# Side-chain replacements in a minibinder against RimM

The target is ribosome maturation factor RimM from Rhizorhabdus wittichii.

Target sequence: MSSDRPIVLAAIIGAHGLQGEVRLKLFTEDMGAYRTLDGAGRSFTLKTIRPGPNGAVARFAEIGDRNAAEALRGTELSVPRSALPPLAPGEYYHVDLIGLPCLVDGAPVGVAAMVEDFGAGDVLEIEKPDGKRFMVPVAKAVTIEPDRLLIDPEFVE

Starting binder sequence: MSEEEVERLIRELLREVERGNVDRMIEILRRVDPEHRSRVIRAGVDEILRLKKFDLFNRFFARIKEELSPWYFGAFYVEPLRPDEGR

Computed backbone of the complex, before any changes:
């Protein structure tokens, strides 16, 4: 399995001003760390970024005026997965867990459908083959391996 | 909201965890100011797991996801990786 799939970090939600700046909805707290992003089959070079309404205002080298900026409304800007910072032991990105098979004692029980922190640590939602879902606490119930999630049987219904 | 008030809501929540009353647990969370919700949820979840009430765990988070998620702004962006329609 290729590990270099695109990870969306921002979306262009409209033009800002007349000189080609765009308003971005951000999905990262560290957008400024990325120099080049991909979207709509093109490459975009981030020149400046600053806080703005509903996210940020950014300038990309390839977007020179308001008409060009408006034409890109709705474009999702991504980087390859490999461009994300390396993980320390015991760390994970939520995106890496979605879609992984979940196993109890070696037997599949479902697929990871969602990982979310509702205020008490990460909760993994598992979708069973019948389409029904159940949740387990990641810290207590889940052992994360590169291509699968091992679930403590105590938490399985 | 004062520290004393948060502590009272935590105590109320822990009583409802013991009783298994999800409706009351959600009602308590609705009274918690957003900046304190993570702490109150954590106290409740710690007790649920200590008592091994895994069915209650599932019911509680299903209700949070369905009823409080659009209202509960303490959910963080998953750095850096998930689209978020509300930001």
């Amino acid at each position: 399995m290729s590990s270099d799939r695109p990870i969306v970090l921002a979306a262009i939600i409209g033009a800002h001003g007349l000189q080609g700046e765009v308003r971005l909805k951000l999905f990262t707290e560290d957008m400024g760390a990325y120099r080049t992003l991909d979207g709509a089959g093109r490459s975009f070079t981030l020149k400046t970024i600053r806080p703005g309404p509903n996210g940020a205002v950014a300038r990309f080298a390839e977007i020179g005026d308001r008409n060009a900026a408006e034409a890109l409304r709705g474009t999702e800007l991504s980087v390859p997965r490999s461009a994300l910072p390396p993980l320390a032991p015991g760390e994970y990105y939520h995106v890496d867990l979605i879609g992984l098979p979940c196993l109890v004692d070696g037997a599949p029980v479902g697929v990871a459908a969602m990982v979310e922190d509702f205020g008490a640590g990460d909760v993994l939602e598992i979708e069973k083959p019948d389409g029904k879902r159940f949740m387990v606490p990641v810290a207590k119930a889940v052992t994360i391996e590169p291509d699968r999630l091992l679930i403590d049987p105590e938490f399985v219904e | 909201m004062s520290e004393e008030e948060v502590e009272r809501l935590i105590r109320e929540l822990l009583r409802e965890v013991e009783r298994g009353n999800v409706d009351r647990m959600i009602e308590i969370l609705r009274r918690v100011d957003p900046e304190h919700r993570s702490r109150v949820i954590r106290a409740g979840v710690d007790e649920i797991l200590r008592l091994k009430k895994f069915d209650l765990f599932n019911r509680f988070f299903a209700r949070i996801k369905e009823e409080l998620s659009p209202w509960y702004f303490g959910a963080f962006y998953v750095e850096p990786l998930r689209p978020d329609e509300g930001r």

All structures and binding outcomes described here are computed rather than measured.

## Step 1: Arg82Val

Compared with the starting binder, Arg82Val produces about the same predicted binding. Position 82 lies in a binder loop, where neither arginine nor valine keeps a lasting contact with the target, although the binder shifts its placement. The starting design remains the current lead.

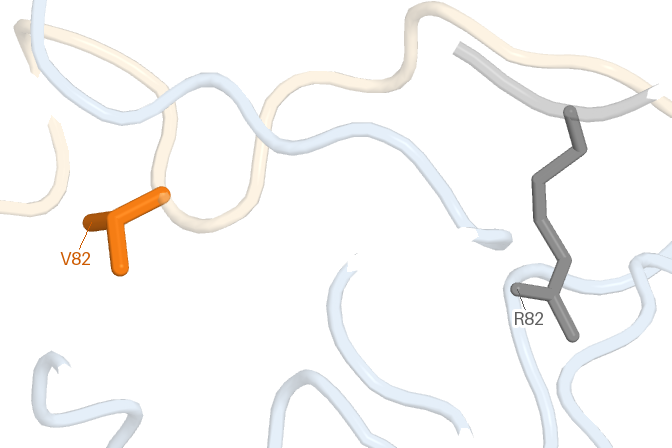
Arg82Val, with the old binder overlaid on the new pose, the old side chain in gray and the new in orange; target residues, blue in the close-ups, are too distant to appear here. Throughout, dashed lines are the polar contacts of just the one model drawn; the discussion ignores those that don't recur across predictions.

## Step 2: Leu81Lys

The predicted effect of Leu81Lys on binding is an improvement. Leucine at this loop position has no stable partner. Lysine forms salt bridges with target Asp117 and Asp122 and rests against target Tyr92 and His94, while its backbone hydrogen-bonds to that of Tyr92.

A positive charge on a long, flexible side chain suits this acidic patch, and it probably helps fasten the loop to the target. The variant becomes the current lead.

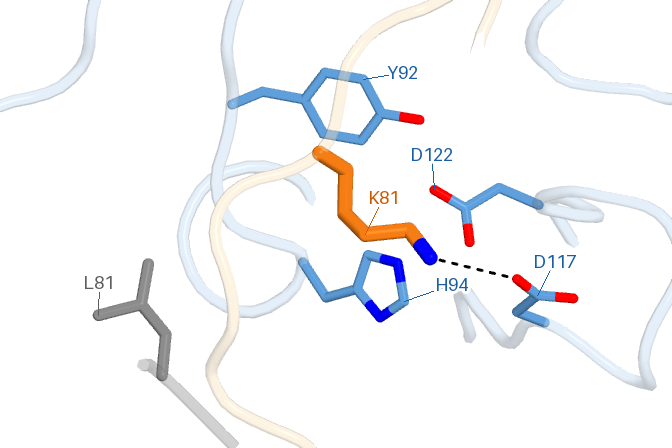
Leu81Lys with target Tyr92, His94, Asp117 and Asp122, the old binder overlaid on the new pose.

## Step 3: Ala62Ile

Carrying Ala62Ile, the binder is predicted to bind worse than the current lead. Ala62, in binder helix 4, only grazes target Met135, whereas isoleucine packs against it. Elsewhere, contact with target Glu91 passes from binder Arg82 to Pro80.

These contacts do not explain the loss. Isoleucine branches close to the backbone and has no polar side-chain group, so it may fit this helical site poorly despite the added packing. The replacement is dropped.

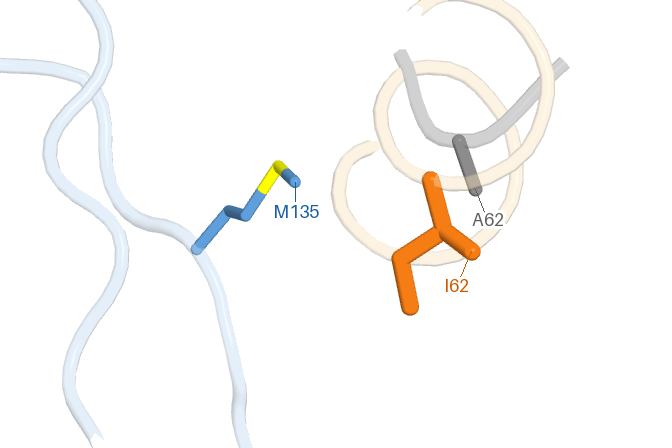
Ala62Ile beside target Met135.

## Step 4: Arg42Met

With Arg42Met, the binder is expected to bind about as strongly as the current lead. Both side chains lie against target Ala120 from helix 3, which suggests that this contact needs the nonpolar stem of arginine more than its charge. Binder Glu79 loses its packing against target Thr28 at no evident cost. Arg42 stays.

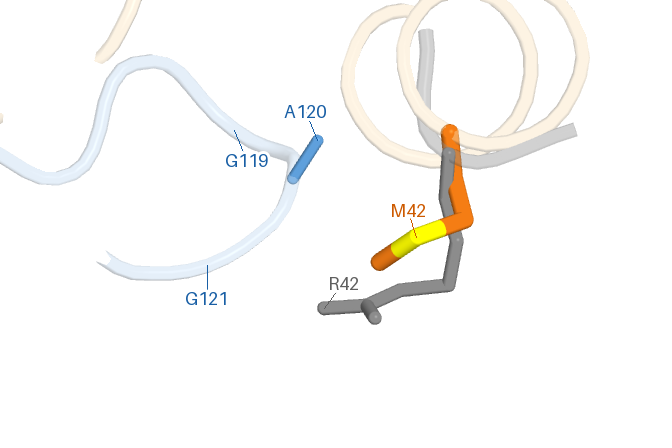
Arg42Met beside target Gly119, Ala120 and Gly121.

## Step 5: Leu49Ile

When Leu49Ile is applied, the modelled hold on the target weakens. Leu49, in binder helix 3, touches target Pro137 and Lys140. Isoleucine keeps Pro137 but exchanges Lys140 for target Phe155.

The two side chains are equal in size and similarly hydrophobic, so shape is the likely cause: moving the branch toward the backbone alters the packing and is generally less favorable in a helix. Leu49 is retained.

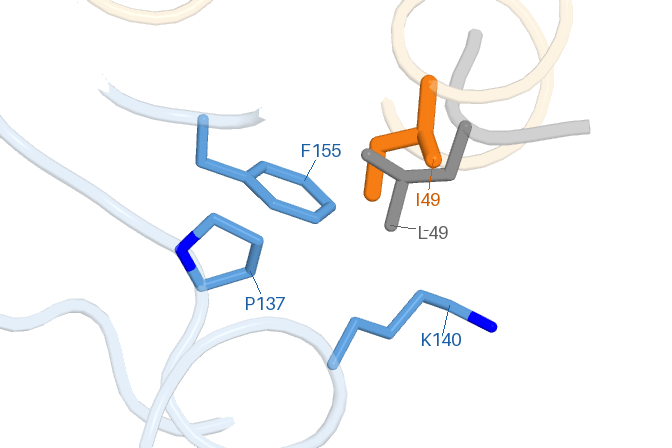
Leu49Ile among target Pro137, Lys140 and Phe155.

## Step 6: Trp71Gly

Trp71Gly registers as tighter than the current lead in the predictions. Neither residue at this loop position has a persistent target contact, and the contact that is gained lies elsewhere, between binder Pro80 and target Glu91.

The local contacts therefore offer no explanation. Exchanging a bulky ring for flexible glycine may let the loop settle more easily. Gly71 joins Lys81 in the current lead.

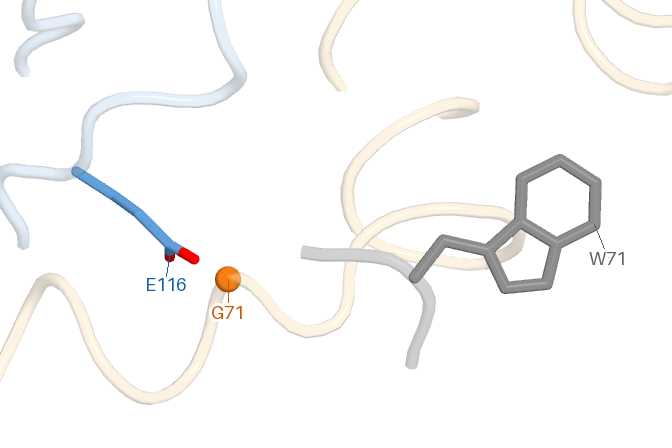
Trp71Gly near target Glu116, the old binder overlaid on the new pose.

## Step 7: Ala62Tyr

Compared with the current lead, Ala62Tyr produces tighter predicted binding. Where alanine scarcely reaches target Met135, tyrosine extends from helix 4 across target Glu125, Phe134 and Met135. It also hydrogen-bonds to Glu125 and to the target backbone at Arg133 and Phe134.

Isoleucine also reaches Met135 in step 3 yet fares worse, so added bulk alone is insufficient. The site appears to favor a longer, flat side chain with a polar tip. Tyr62 is carried forward.

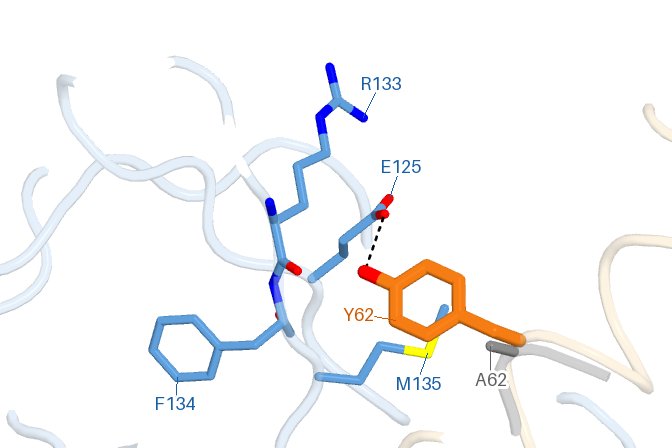
Ala62Tyr with target Glu125, Arg133, Phe134 and Met135.

## Step 8: Phe73Gly

The predicted effect of Phe73Gly on binding is roughly neutral. Removing the ring costs this loop residue its contact with target Asp117. Farther along the binder, Ala75 now meets target Phe27 and Phe76 meets target Val95, so the gains may offset the loss. The current lead is unchanged.

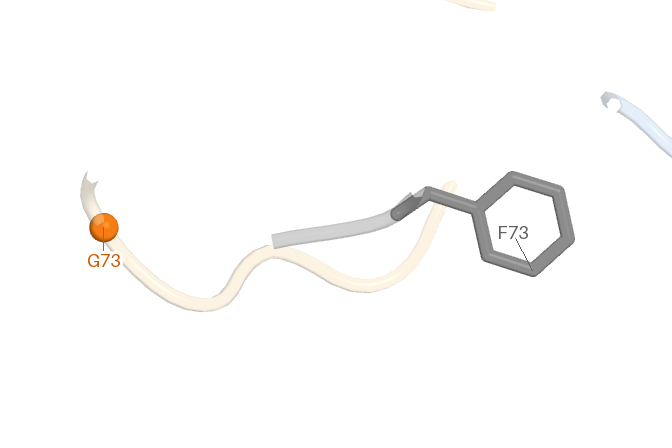
Phe73Gly, the old binder overlaid on the new pose, with no target residue near enough to draw.

## Step 9: Tyr72Arg/Phe73Gly/Arg87Gln

Carrying Tyr72Arg/Phe73Gly/Arg87Gln, the binder is predicted to bind better than the current lead. All three are loop positions. Tyr72 has no regular partner, whereas Arg72 forms a backbone-to-backbone hydrogen bond with target Asp117. Gly73 gives up the packing of phenylalanine against Asp117 and only brushes target His94 and Met114 through Glu116. Gln87 loses the glancing contacts of arginine with target Ala120, Gly121, Ala139 and Lys140.

Other binder residues adjust. Gly74 pairs its backbone with that of target Val115, and Tyr77 takes over from Lys81 against target His94. Lys65 gains a salt bridge with target Glu116 and is no longer close to the like charge of target Arg133.

The new backbone hydrogen bonds suggest that the loop lies more snugly along the target. No single replacement can take the credit, since only Phe73Gly is tested alone, and it changes the outcome little. All three enter the current lead.

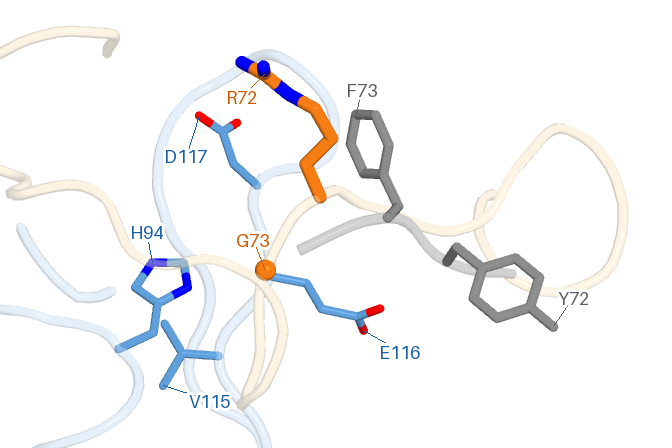
Tyr72Arg/Phe73Gly with target His94, Val115, Glu116 and Asp117, the old binder overlaid on the new pose.

## Step 10: Lys81Tyr

With Lys81Tyr, the binder is expected to bind more weakly than the current lead. Tyrosine preserves the loop's backbone hydrogen bond and packing with target Tyr92, and it touches target Asp122, but the salt bridges to Asp117 and Asp122 disappear. Binder Val78 also loses its packing against target Phe27, Leu84 and Tyr93, meeting Thr28 instead.

A new salt bridge from binder Arg82 to target Glu91 and contact between binder Leu49 and target Lys140 do not compensate. The acidic patch seems to need a positive partner, and Lys81 stays.

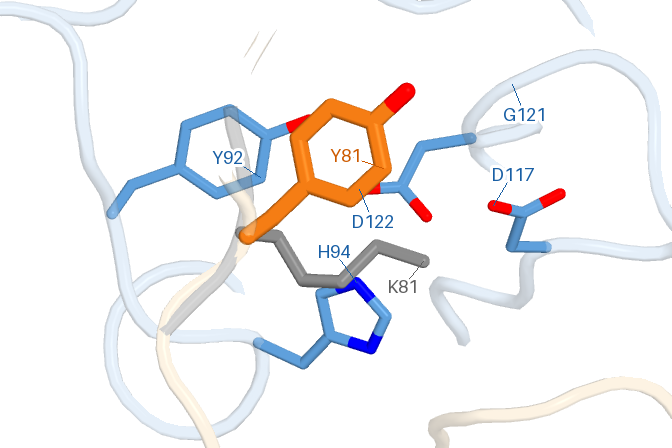
Lys81Tyr with target Tyr92, His94, Asp117, Gly121 and Asp122.

## Step 11: Phe54Met

When Phe54Met is applied, modelled binding persists essentially unchanged. Phenylalanine in helix 4 lies against target Glu154 and Phe155, and methionine keeps only the latter. Binder Leu49 gains contact with target Lys140 and Phe155, while binder Val78 loses target Tyr93. A flexible hydrophobic side chain can apparently stand in for the ring, but brings no advantage, so Phe54 remains.

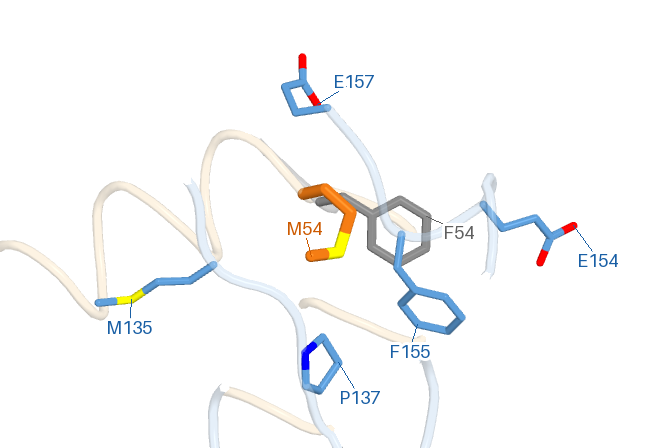
Phe54Met with target Met135, Pro137, Glu154, Phe155 and Glu157.

## Step 12: Lys81Trp

Lys81Trp registers as looser than the current lead in the predictions. Tryptophan retains the interactions with target Tyr92, and it both packs against and hydrogen-bonds to target Asp122, but it cannot form salt bridges. Binder Tyr77 loses target His94, and binder Val78 trades target Phe27 and Leu84 for Thr28.

Both aromatic replacements at position 81 thus remove the charge and disturb nearby loop packing, and either effect may contribute to the loss. The current lead keeps lysine.

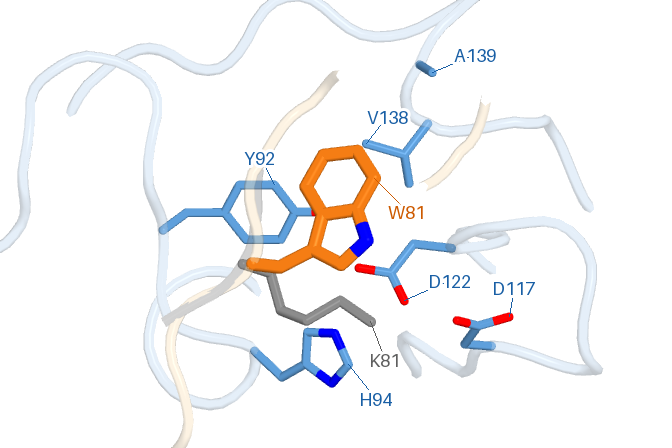
Lys81Trp with target Tyr92, His94, Asp117, Asp122, Val138 and Ala139.

## Step 13: Lys65Tyr

Compared with the current lead, Lys65Tyr produces looser predicted binding. Either residue reaches target Phe118 from helix 4, but only lysine forms salt bridges with target Glu116 and Glu125. The backbone hydrogen bonds from binder Arg72 to target Asp117 and from binder Gly74 to target His94 are also lost.

Binder Val45 replaces Ile41 against target Ala120, and binder Phe76 and Pro80 gain target Ile98 and Leu87, respectively. This nonpolar packing appears to be a poor exchange for charge pairing and hydrogen bonds. Lys65 is retained.

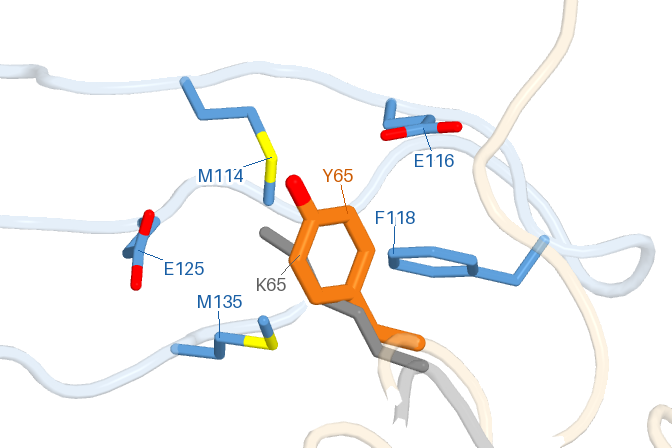
Lys65Tyr with target Met114, Glu116, Phe118, Glu125 and Met135.

## Step 14: Gly71Ile/Glu79Lys/Pro83Tyr

The predicted effect of Gly71Ile/Glu79Lys/Pro83Tyr on binding is an impairment. All three sit in the binder's long loop. Gly71 only skims target Glu116 through Phe118, whereas Ile71 contacts target Phe118 and Gly119 and pairs its backbone with that of Asp117. Pro83 rests on target Tyr92 and Ala139; Tyr83 keeps Tyr92, trades Ala139 for Gly90 and Ile144, and forms a backbone hydrogen bond with Gly90.

Glu79 packs against target Thr28 and Glu29, hydrogen-bonding to the former and to the backbone of the latter. Lysine removes the like-charge pairing with Glu29 but forfeits those bonds, making only faint contact with target Glu29, Tyr92 and Tyr93. Meanwhile, binder Lys65 loses its salt bridge to target Glu116 and again lies near target Arg133, binder Gly74 loses its backbone bond to target Val115, and binder Val45 replaces Ile41 at target Ala120.

The lost polar interactions plausibly outweigh the gains, although the result cannot be assigned to one replacement. None is kept.

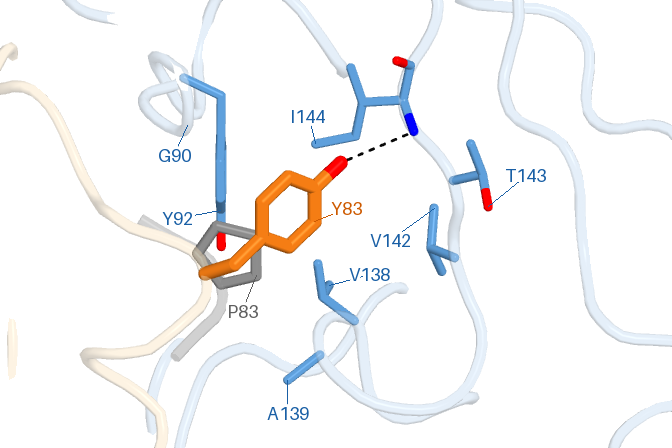
Pro83Tyr with nearby target residues, including Gly90, Tyr92, Ala139 and Ile144.

## Step 15: Gln87Asn

Carrying Gln87Asn, the binder is predicted to bind much like the current lead. Glutamine at the binder's C-terminus has no sustained contact, and the shorter asparagine merely grazes target Lys140. A conservative change at so loosely engaged a position would be expected to matter little. Gln87 stays.

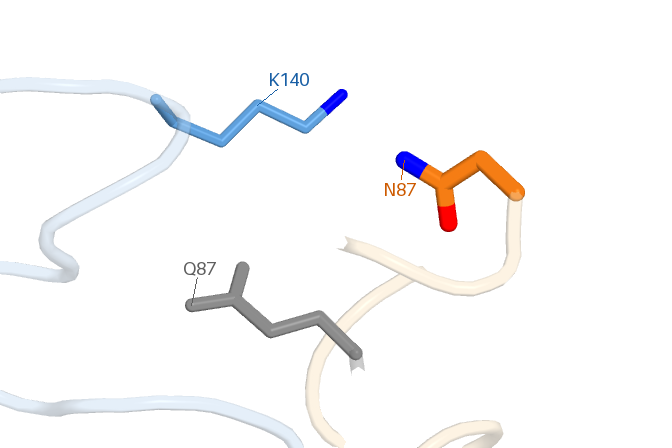
Gln87Asn near target Lys140, the old binder overlaid on the new pose.

## Ala62Tyr/Trp71Gly/Tyr72Arg/Phe73Gly/Leu81Lys/Arg87Gln

The best design overall is the variant from step 9. It is predicted to bind far better than the starting design, and its interface is modelled with confidence.

Final binder sequence: MSEEEVERLIRELLREVERGNVDRMIEILRRVDPEHRSRVIRAGVDEILRLKKFDLFNRFFYRIKEELSPGRGGAFYVEPKRPDEGQ

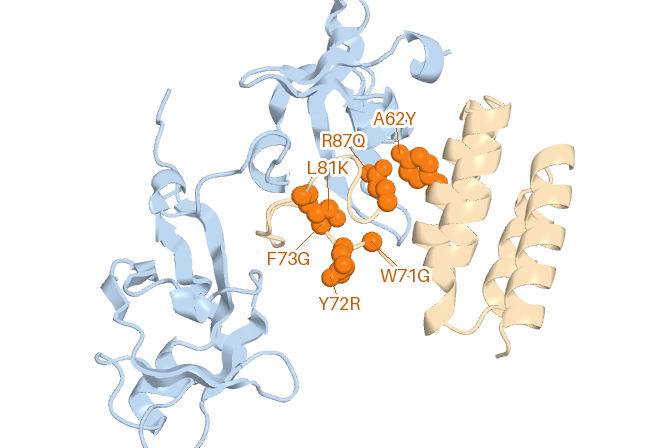
The whole final complex, with the target in pale blue, the binder in pale orange and the side chains that differ from the start as orange spheres.

## What the predictions favor against RimM

The modelled interface rests on hydrophobic packing from binder helices 3 and 4. Binder Phe57, Phe61 and Ile64 cover a target surface formed by Phe118, Val123 and Met135 through Pro137, although no step varies them. Nearby, the predictions prefer leucine to isoleucine at binder position 49 and tolerate methionine at 42 and 54.

Around this core, they favor polar partners for the target's acidic residues: lysine at binder position 65 for Glu116 and Glu125, lysine at 81 for Asp117 and Asp122, and tyrosine at 62 to hydrogen-bond to Glu125 while covering Met135.

The binder's long loop contributes through its backbone as well as its side chains. The predictions favor glycine over tryptophan at 71, and a loop in which positions 72, 74, 78 and 81 hydrogen-bond to the target backbone. Binder Val78 packs among target Ile7, Leu9, Phe27, Leu84 and Tyr93, while binder position 87 appears to matter little.

The changes to avoid are aromatic replacements for Lys65 or Lys81, isoleucine at helical positions 49 and 62, and the combination Gly71Ile/Glu79Lys/Pro83Tyr. In these predictions, new packing does not repay the loss of the salt bridges and hydrogen bonds that surround the core.